# Side-chain requirements of a minibinder against a STAS/SEC14 domain protein

## The starting design and its pose

The starting design was a 64-residue minibinder that laid two helices against a STAS/SEC14 domain-containing protein from Hymenobacteraceae. All structures and binding outcomes described here were computed, and no affinity measurement supports them.

Target sequence: MWQTGREKPIPAVGRDETRMILFSNGLITLDYNPATDIMTVGLPDIRTFSAVEVERALQVVVETITSYDIKKLLIDSSQAVVEVDDATYRLIILGFSQALAKTRLQYVARVESARQQQEDRAARVTEEAKRKGALSITHRNFPNAAEALEWLQAQ

Starting binder sequence: KPTKREIRAALRAGLRRFRRPLRYARRLLRSGEISPEEARRRLAEIRASMREFVRQMRRKLRAA

Computed backbone of the complex, before any changes:
């Protein structure tokens, strides 16, 4: 009689891409292409995560950029849902921007979400961050990942 | 679908790219900005990533 139990799950990480996963948890995955020097991070619906968890994930982004001396970052916010108060949001984003300014990162391409109020807040806080010290980093928003990637590849 | 020539070019570019974080870690060690233990940890991590990249690219070459 054959035993029908099978315990070998399909691996969570996909098969061969030209990219490497440098870090992954339930909140972010850091996908790096060494040939183009582009790291991609997708921001998901974060409503179930605490501010501390989000801050730690952003710290991992900064640490990875520093360790690998990465010059190009794609932030995909297309699926992001962020429902934190304005003061908390501002503190998190300014802290992240100030930390990025201490790396040798040169370009950030951000893919916009479909949520207009969320994007209006992001634009205001990003402009404040640029005024306060991230002047060496060129930042641009894009409607989709394909255009963001194309722009980064041209830099 | 990338050609073998394109895959080889990406492999060479990626290997060249990995030299930068290696040099940077060594520079930070010389300046005292990171400890010898931290430098060893970063260099080991980067070298492991280089090996994994080569494995992935060789698999793509075989499949192309």
């Amino acid at each position: 009689m054959w035993q029908t139990g099978r315990e070998k799950p399909i691996p969570a990480v996909g098969r061969d891409e030209t990219r490497m996963i440098l870090f992954s948890n339930g909140l972010i995955t850091l996908d790096y292409n060494p040939a183009t020097d582009i790291m991609t991070v997708g921001l998901p619906d974060i409503r179930t995560f605490s501010a501390v968890e989000v801050e730690r994930a952003l710290q991992v982004v900064v640490e990875t950029i520093t360790s690998y001396d990465i010059k190009k970052l794609l932030i995909d916010s297309s699926q992001a849902v962020v429902e934190v108060d304005d003061a908390t949001y501002r503190l998190i984003i300014l802290g992240f921007s100030q930390a990025l300014a201490k790396t040798r990162l040169q370009y950030v391409a951000r893919v916009e979400s479909a949520r207009q109020q969320q994007e209006d807040r992001a634009a205001r806080v990003t402009e404040e961050a640029k005024r306060k010290g991230a002047l060496s980093i060129t930042h641009r928003n894009f409607p989709n990942a394909a255009e963001a990637l194309e722009w980064l590849q041209a830099q | 679908k990338p050609t073998k020539r394109e895959i080889r070019a990406a492999l060479r570019a990626g290997l060249r790219r990995f030299r930068r974080p290696l040099r940077y870690a060594r520079r930070l060690l010389r300046s005292g900005e990171i400890s010898p233990e931290e430098a060893r940890r970063r260099l080991a991590e980067i070298r492991a990533s280089m090996r994994e990249f080569v494995r992935q690219m060789r698999r793509k070459l075989r499949a192309a």

On the binder's first helix, Arg17 formed a salt bridge with target Asp37, and Arg20 with target Asp37 and Asp69. Binder Phe18 lay against target Pro34 and Tyr68, Pro21 against Tyr68, and Tyr24 against Asp69 and Arg104. On the second helix, Glu45 and Ser49 hydrogen-bonded to target Tyr68, Phe53 covered target Met20 and Pro34, and Glu52 and Lys60 met target Met20 and Glu17, respectively.

Each trial made substitutions in the binder and was compared with the baseline, the best design up to that point.

## The margins of the site and target Tyr68

In the first trial, Y24K was introduced into the starting design and was predicted to loosen binding greatly. Binder Tyr24 had rested against target Asp69 and Arg104, whereas the variant could not be placed reliably. Lysine might have paired with the aspartate, but it also brought positive charge toward Arg104, which already had binder Arg20 and Arg27 nearby. Repulsion was therefore a plausible cause.

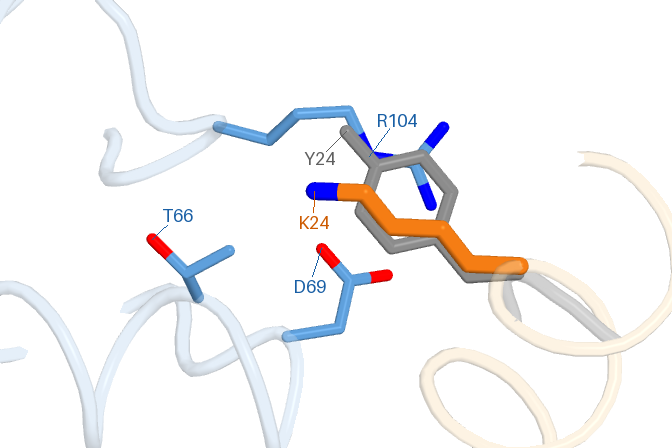
Y24K laid onto the earlier pose near target Thr66, Asp69 and Arg104, with the old side chain gray, the new one orange and target residues blue. Each close-up shows one of several predicted models, with close polar atoms joined by dashes; a bond that most other predictions lack is treated as absent in the text.

The A10M/E52Q variant of the second trial was modelled as engaging the target more strongly than the baseline. On the first helix, Ala10 had only grazed target Ala35, and the longer methionine packed against it. On the second, Glu52 had lain on target Met20, while glutamine only brushed Arg19 and Met20. Added nonpolar contact or the removal of a charge beside methionine could have helped, but their contributions were not separated. Both substitutions were carried forward.

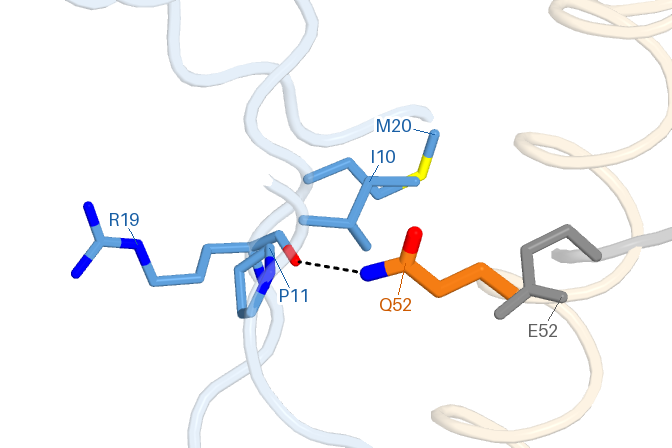
E52Q with target Ile10, Pro11, Arg19 and Met20.

E45L, in the third trial, was predicted to be highly unfavorable for binding. Binder Glu45 by then made only glancing contact with target Tyr68, yet leucine left the complex without a dependable pose. So slight a contact did not explain the loss, although a polar side chain may suit this position better.

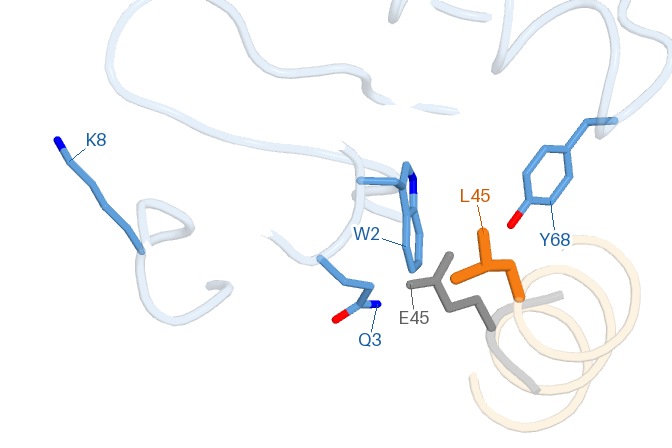
E45L with target Trp2, Gln3, Lys8 and Tyr68.

With Y24G and F53Y, the binder of the fourth trial was expected to bind far less avidly than the baseline. Binder Tyr24 had been lying on target Thr66 and Ser67, and Phe53 on target Pro34 and Ala35; no credible pose remained after the change. Glycine removes the side chain and tends to destabilize helices, making it the likelier culprit, though this trial could not assign the cause.

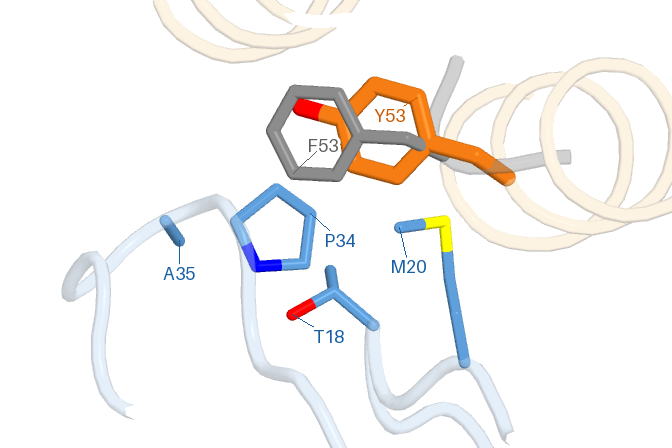
F53Y with target Thr18, Met20, Pro34 and Ala35.

Introduced together in the fifth trial, R41Q and K60Q sharply loosened predicted binding. These second-helix residues were peripheral, with Arg41 skimming target Gln3 and Lys60 resting on target Thr18. Each substitution removed a positive charge, but the modest contacts at stake did not account for the failure to find a reliable pose.

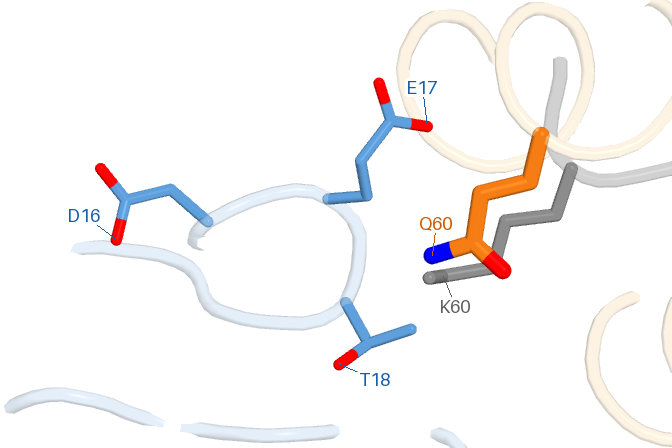
K60Q with target Asp16, Glu17 and Thr18.

## The Pro34 loop and the Met20 strand

The G14M variant of the sixth trial engaged the target far less strongly than the baseline in the prediction, and its placement was uncertain. Binder Gly14, on the first helix, had just touched target Pro34 and Ala35. Light contact from glycine need not mean spare room, and methionine probably crowded a point where the helix passed close to the loop.

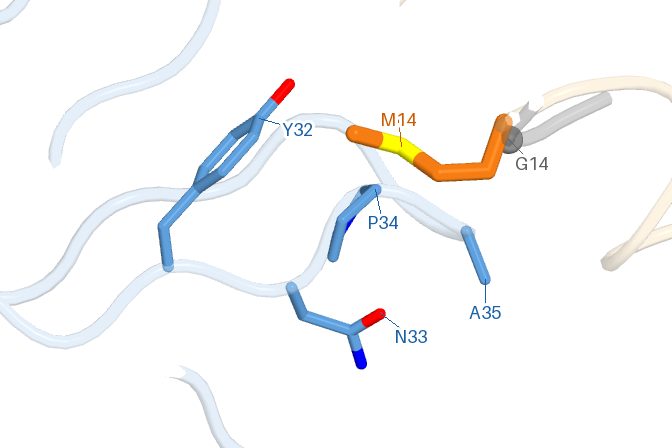
G14M laid onto the earlier pose beside target Tyr32, Asn33, Pro34 and Ala35.

The seventh trial paired E45D with S49I, a combination computed to be favorable for binding. Asp45 kept the faint contact of glutamate with target Tyr68. Ile49 gave up the hydrogen bond from serine to Tyr68 but packed against target Met20 and Leu22 as well as the tyrosine, and binder Gln56 gained contact with Met20. Filling this hydrophobic patch was the likeliest source of the gain, although isoleucine was not tested alone. Both substitutions entered the baseline.

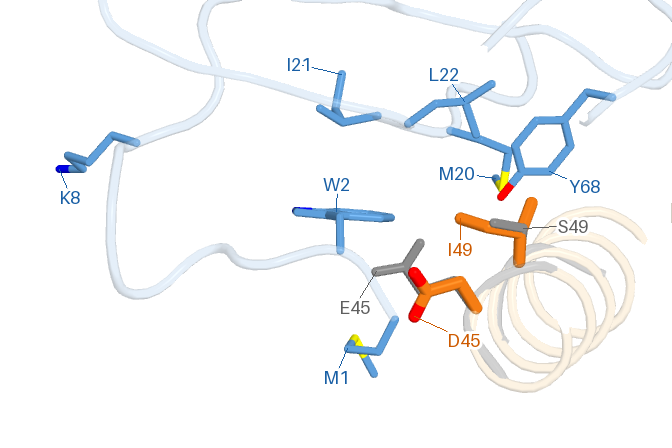
S49I and E45D with target residues including Met20, Ile21, Leu22 and Tyr68.

The binder carrying R17E and F53S, in the eighth trial, was expected to bind much less avidly, and no trustworthy pose emerged. Binder Arg17 had formed a salt bridge with target Asp37 and a hydrogen bond to the Pro34 backbone, while Phe53 had spanned target Thr18, Met20, Pro34 and Ala35. Glutamate would face a like charge, and serine could cover little of that surface, so either might have been responsible.

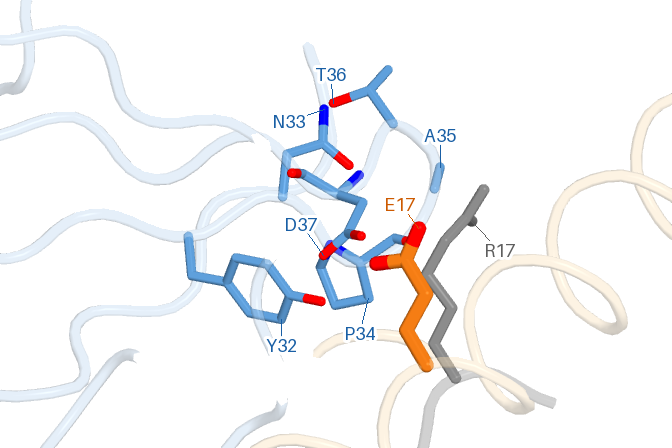
R17E laid onto the earlier pose beside target residues Tyr32 to Asp37.

When engineered into the baseline in the ninth trial, R17H roughly preserved predicted binding. Histidine still lay against target Asp37, but without the salt bridge or the backbone hydrogen bond. Binder Tyr24 also lost contact with target Ser67, and Gln56 its hydrogen bond to the target Arg19 backbone. The arginine's polar bonds thus appeared dispensable, though the baseline retained it.

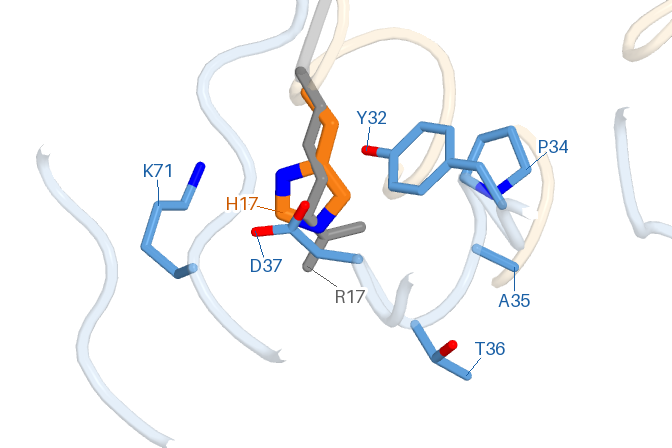
R17H with target residues including Pro34, Asp37 and Lys71.

In the tenth trial, the F53Y variant was modelled as engaging the target about as strongly as the baseline, and was not adopted. Tyrosine kept the contacts with target Thr18, Met20 and Pro34 but lost Ala35, while binder Arg17 gained packing against Pro34 and Lys60 against Thr18. Tolerance of the hydroxyl, albeit in a later baseline, strengthened the case against Y24G in the fourth trial.

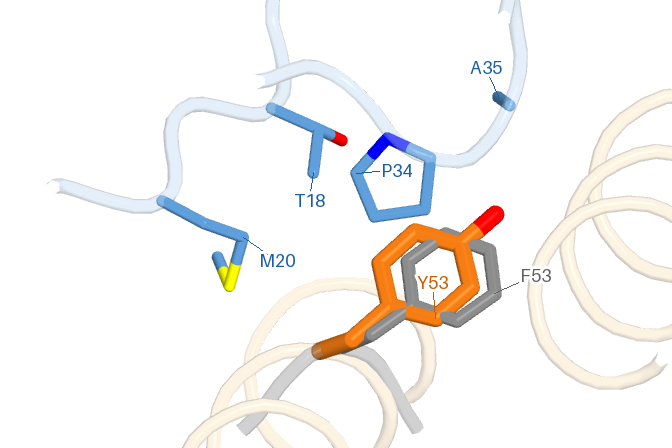
F53Y with target Thr18, Met20, Pro34 and Ala35.

P21S with F53N, the eleventh trial, was predicted to be strongly unfavorable for binding and gave no reliable pose. Binder Pro21 had sat against target Tyr68 and Asp69, and Phe53 across the Met20 and Pro34 surface. Both replacements put small polar groups where nonpolar rings had packed, which may have left the site poorly covered, but their effects were confounded.

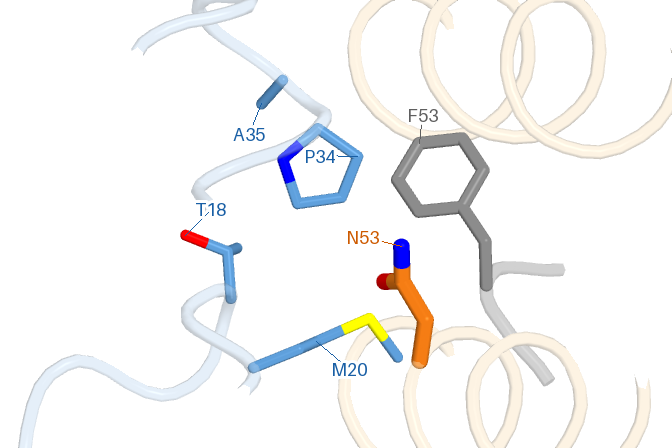
F53N with target Thr18, Met20, Pro34 and Ala35.

## The Ser67 edge and the second helix

With Y24T and A48R, the binder of the twelfth trial was expected to bind about as avidly as the baseline, which was left unchanged. Threonine gave up the packing of Tyr24 against target Thr66 and Ser67, and neither alanine nor arginine at binder position 48 touched the target consistently. An aromatic ring at position 24 therefore seemed unnecessary. The earlier losses may instead have reflected the charge of lysine and the flexibility of glycine.

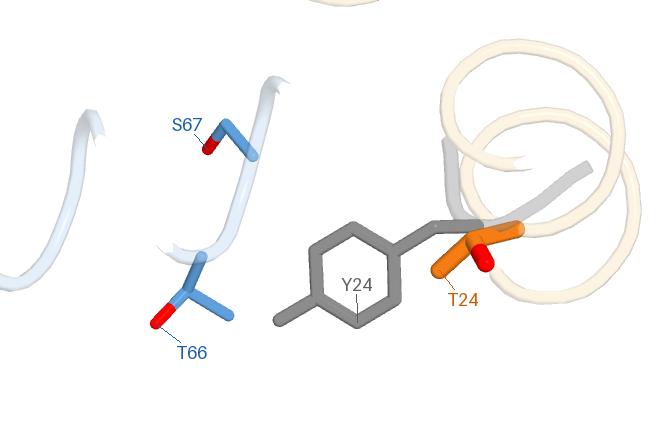
Y24T with target Thr66 and Ser67.

Introduced in the thirteenth trial, D45Y loosened binding in the model. Binder Asp45 had only brushed target Tyr68, whereas tyrosine hydrogen-bonded to the backbone of target Ile21. Farther along the helix, Phe53 lost target Thr18, and Gln56 switched its backbone hydrogen bond from target Arg19 to Thr18. The bulky ring may have shifted the helix; like leucine, it also removed the acid from this position.

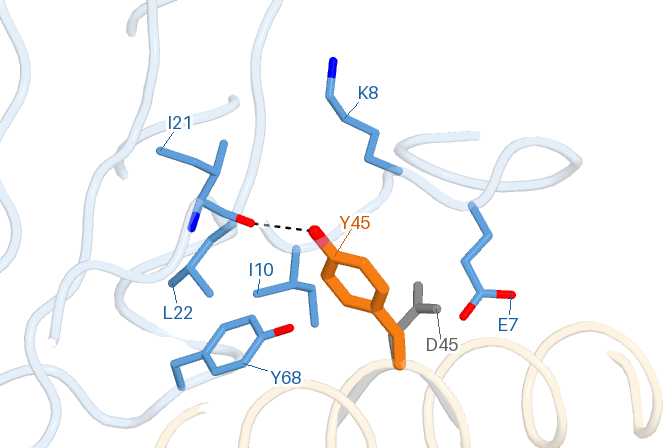
D45Y, with the old binder laid onto the new pose, near target residues including Lys8, Ile21, Leu22 and Tyr68.

The R42E variant of the fourteenth trial was predicted to engage the target less strongly than the baseline. Glutamate turned the marginal contact of binder Arg42 with target Ser67 into a hydrogen bond, and Lys60 gained contact with target Thr18. These gains did not explain the decline, though the charge reversal may have disturbed the surrounding electrostatics.

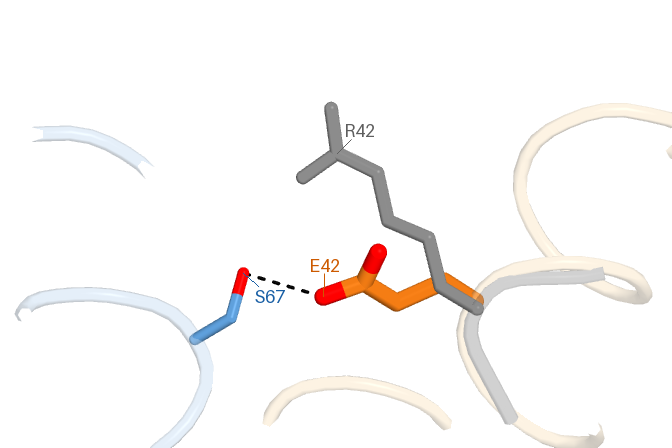
R42E with target Ser67.

F53W with M57T, in the fifteenth trial, was computed to be about neutral for binding and was not kept. Tryptophan covered the same target residues as phenylalanine and added a hydrogen bond to the Thr18 backbone, while binder position 57 continued to graze Thr18. Binder Gln56, however, lost its interactions with target Arg19 and Met20, and Lys60 its contact with Glu17. The site evidently accommodated a larger ring, without net benefit in this pairing.

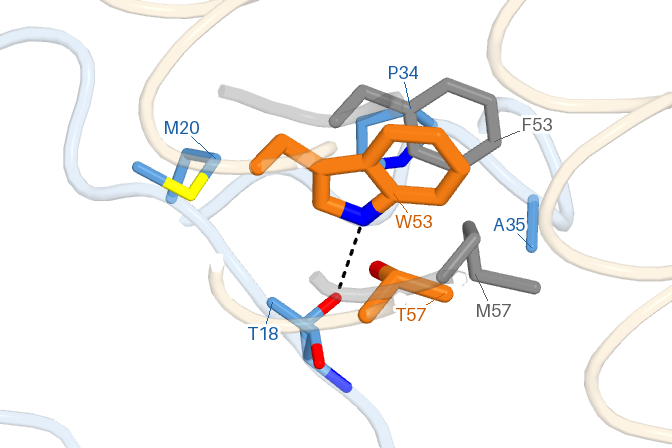
F53W and M57T with target Thr18, Met20, Pro34 and Ala35.

In the sixteenth trial, the binder with K60Q was expected to bind about as avidly as the baseline, which kept its lysine. Glutamine only skimmed target Glu17 and Thr18, where lysine had packed against Glu17, and binder Pro21 gained contact with target Ser67. The charge appeared unimportant here, suggesting that R41Q, or the combination, had caused the loss in the fifth trial's earlier baseline.

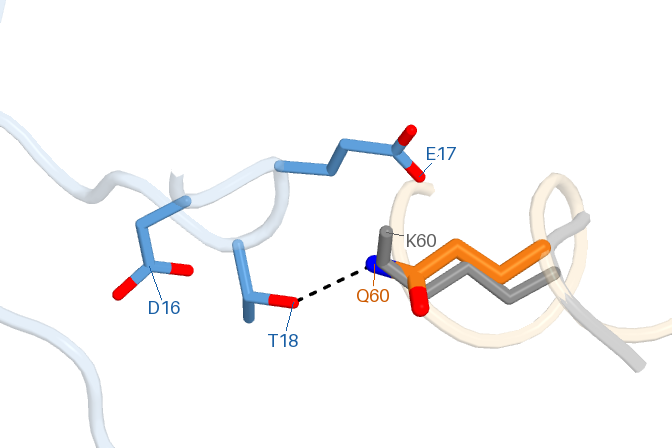
K60Q with target Asp16, Glu17 and Thr18.

## The surfaces around target Tyr68 and Pro34

Engineered together in the seventeenth trial, F18V and Y24F greatly loosened predicted binding. Phe24 kept the contacts of tyrosine with target Thr66 and Ser67, but Val18 reached only target Pro34, whereas Phe18 had also met Tyr68. Neighboring contacts rearranged: binder Arg17 lost its salt bridge to target Asp37, Arg20 moved from Arg104 to Tyr68, and Pro21 from Asp69 to Ser67. Since position 24 had accepted threonine, reduced bulk at position 18 was the more probable cause, though it was not isolated.

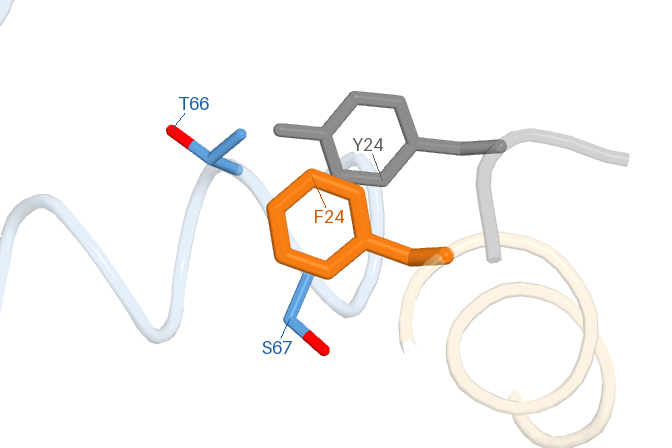
Y24F with target Thr66 and Ser67.

The P21A variant of the eighteenth trial was modelled as engaging the target more strongly and became the baseline. Alanine kept the contact of proline with target Tyr68 but not with Asp69. Binder Arg20 gained a salt bridge to target Asp37 and a hydrogen bond to the Asp69 backbone, and drew away from Arg104, while Ala13 met target Ala35. These gains came despite Arg17 losing its salt bridge and Phe18 its contact with Tyr68. Proline distorts helices, so a small, nonpolar, helix-forming replacement may have seated Arg20 better.

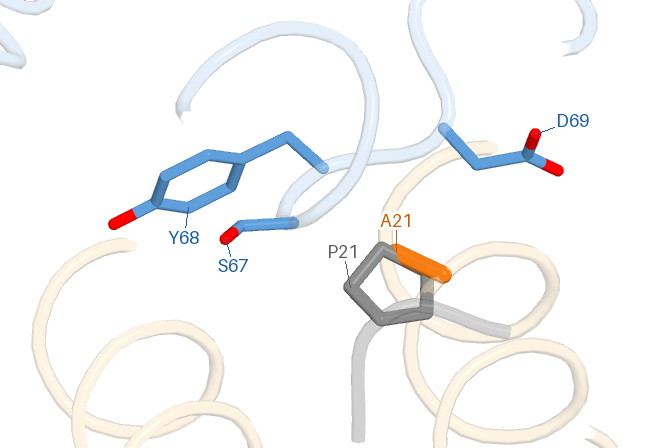
P21A with target Ser67, Tyr68 and Asp69.

L28M with F53P, in the nineteenth trial, was predicted to be highly unfavorable for binding, with no dependable pose. Binder Leu28 had scarcely touched target Thr66, whereas Phe53 had covered target Thr18, Met20 and Pro34. Proline both removed the aromatic ring and probably disrupted the second helix, making it the likelier cause.

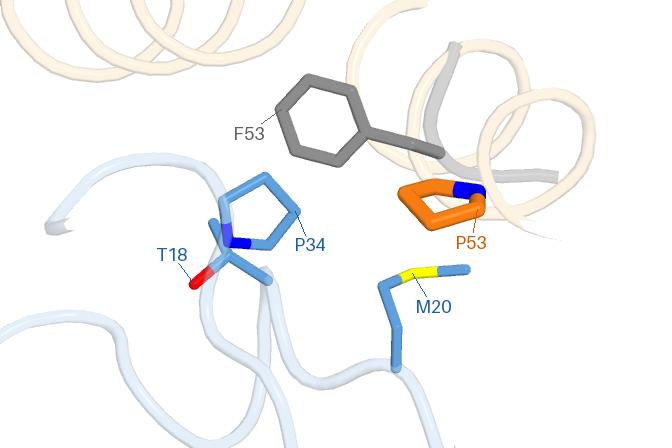
F53P laid onto the earlier pose beside target Thr18, Met20 and Pro34.

## The resulting design

The best design was that of the eighteenth trial, carrying A10M, P21A, E45D, S49I and E52Q. Its interface was modelled with confidence, and its predicted binding was far better than that of the starting design.

Final binder sequence: KPTKREIRAMLRAGLRRFRRALRYARRLLRSGEISPEEARRRLADIRAIMRQFVRQMRRKLRAA

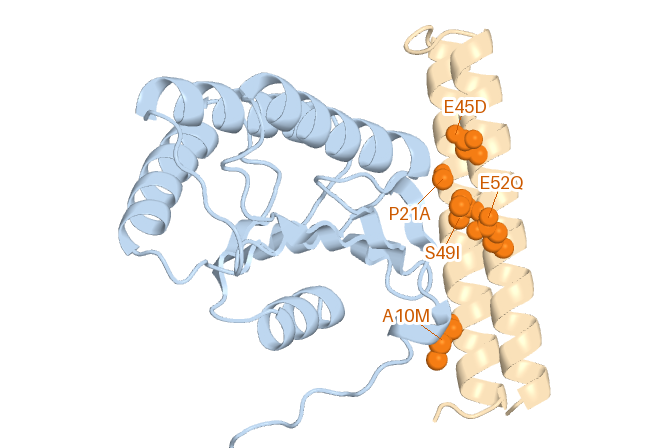
The final complex, with the target pale blue, the binder pale orange and the side chains that differ from the start as orange spheres.

## What the target asks of a binder

The predictions favored nonpolar coverage of the surface formed by target Met20, Leu22, Pro34 and Tyr68. Binder position 53 accepted phenylalanine, tyrosine or tryptophan, whereas every variant with serine, asparagine or proline there fared badly. Isoleucine at 49, phenylalanine at 18 and methionine at 10, beside target Ala35, belonged to the preferred set, although none was tested alone. The first helix was best served by glycine at 14 and alanine at 21, with Arg20 bridging target Asp37 and Asp69.

The models tolerated histidine at binder position 17, threonine at 24 and glutamine at 60. They favored keeping an acid at 45, arginine at 42 and probably arginine at 41, despite the light contacts at those positions. They argued against bulk at 14, lysine at 24, leucine or tyrosine at 45 and, less directly, glycine at 24 and glutamate at 17. A new hydrogen bond at the margin was not in itself enough to improve predicted binding.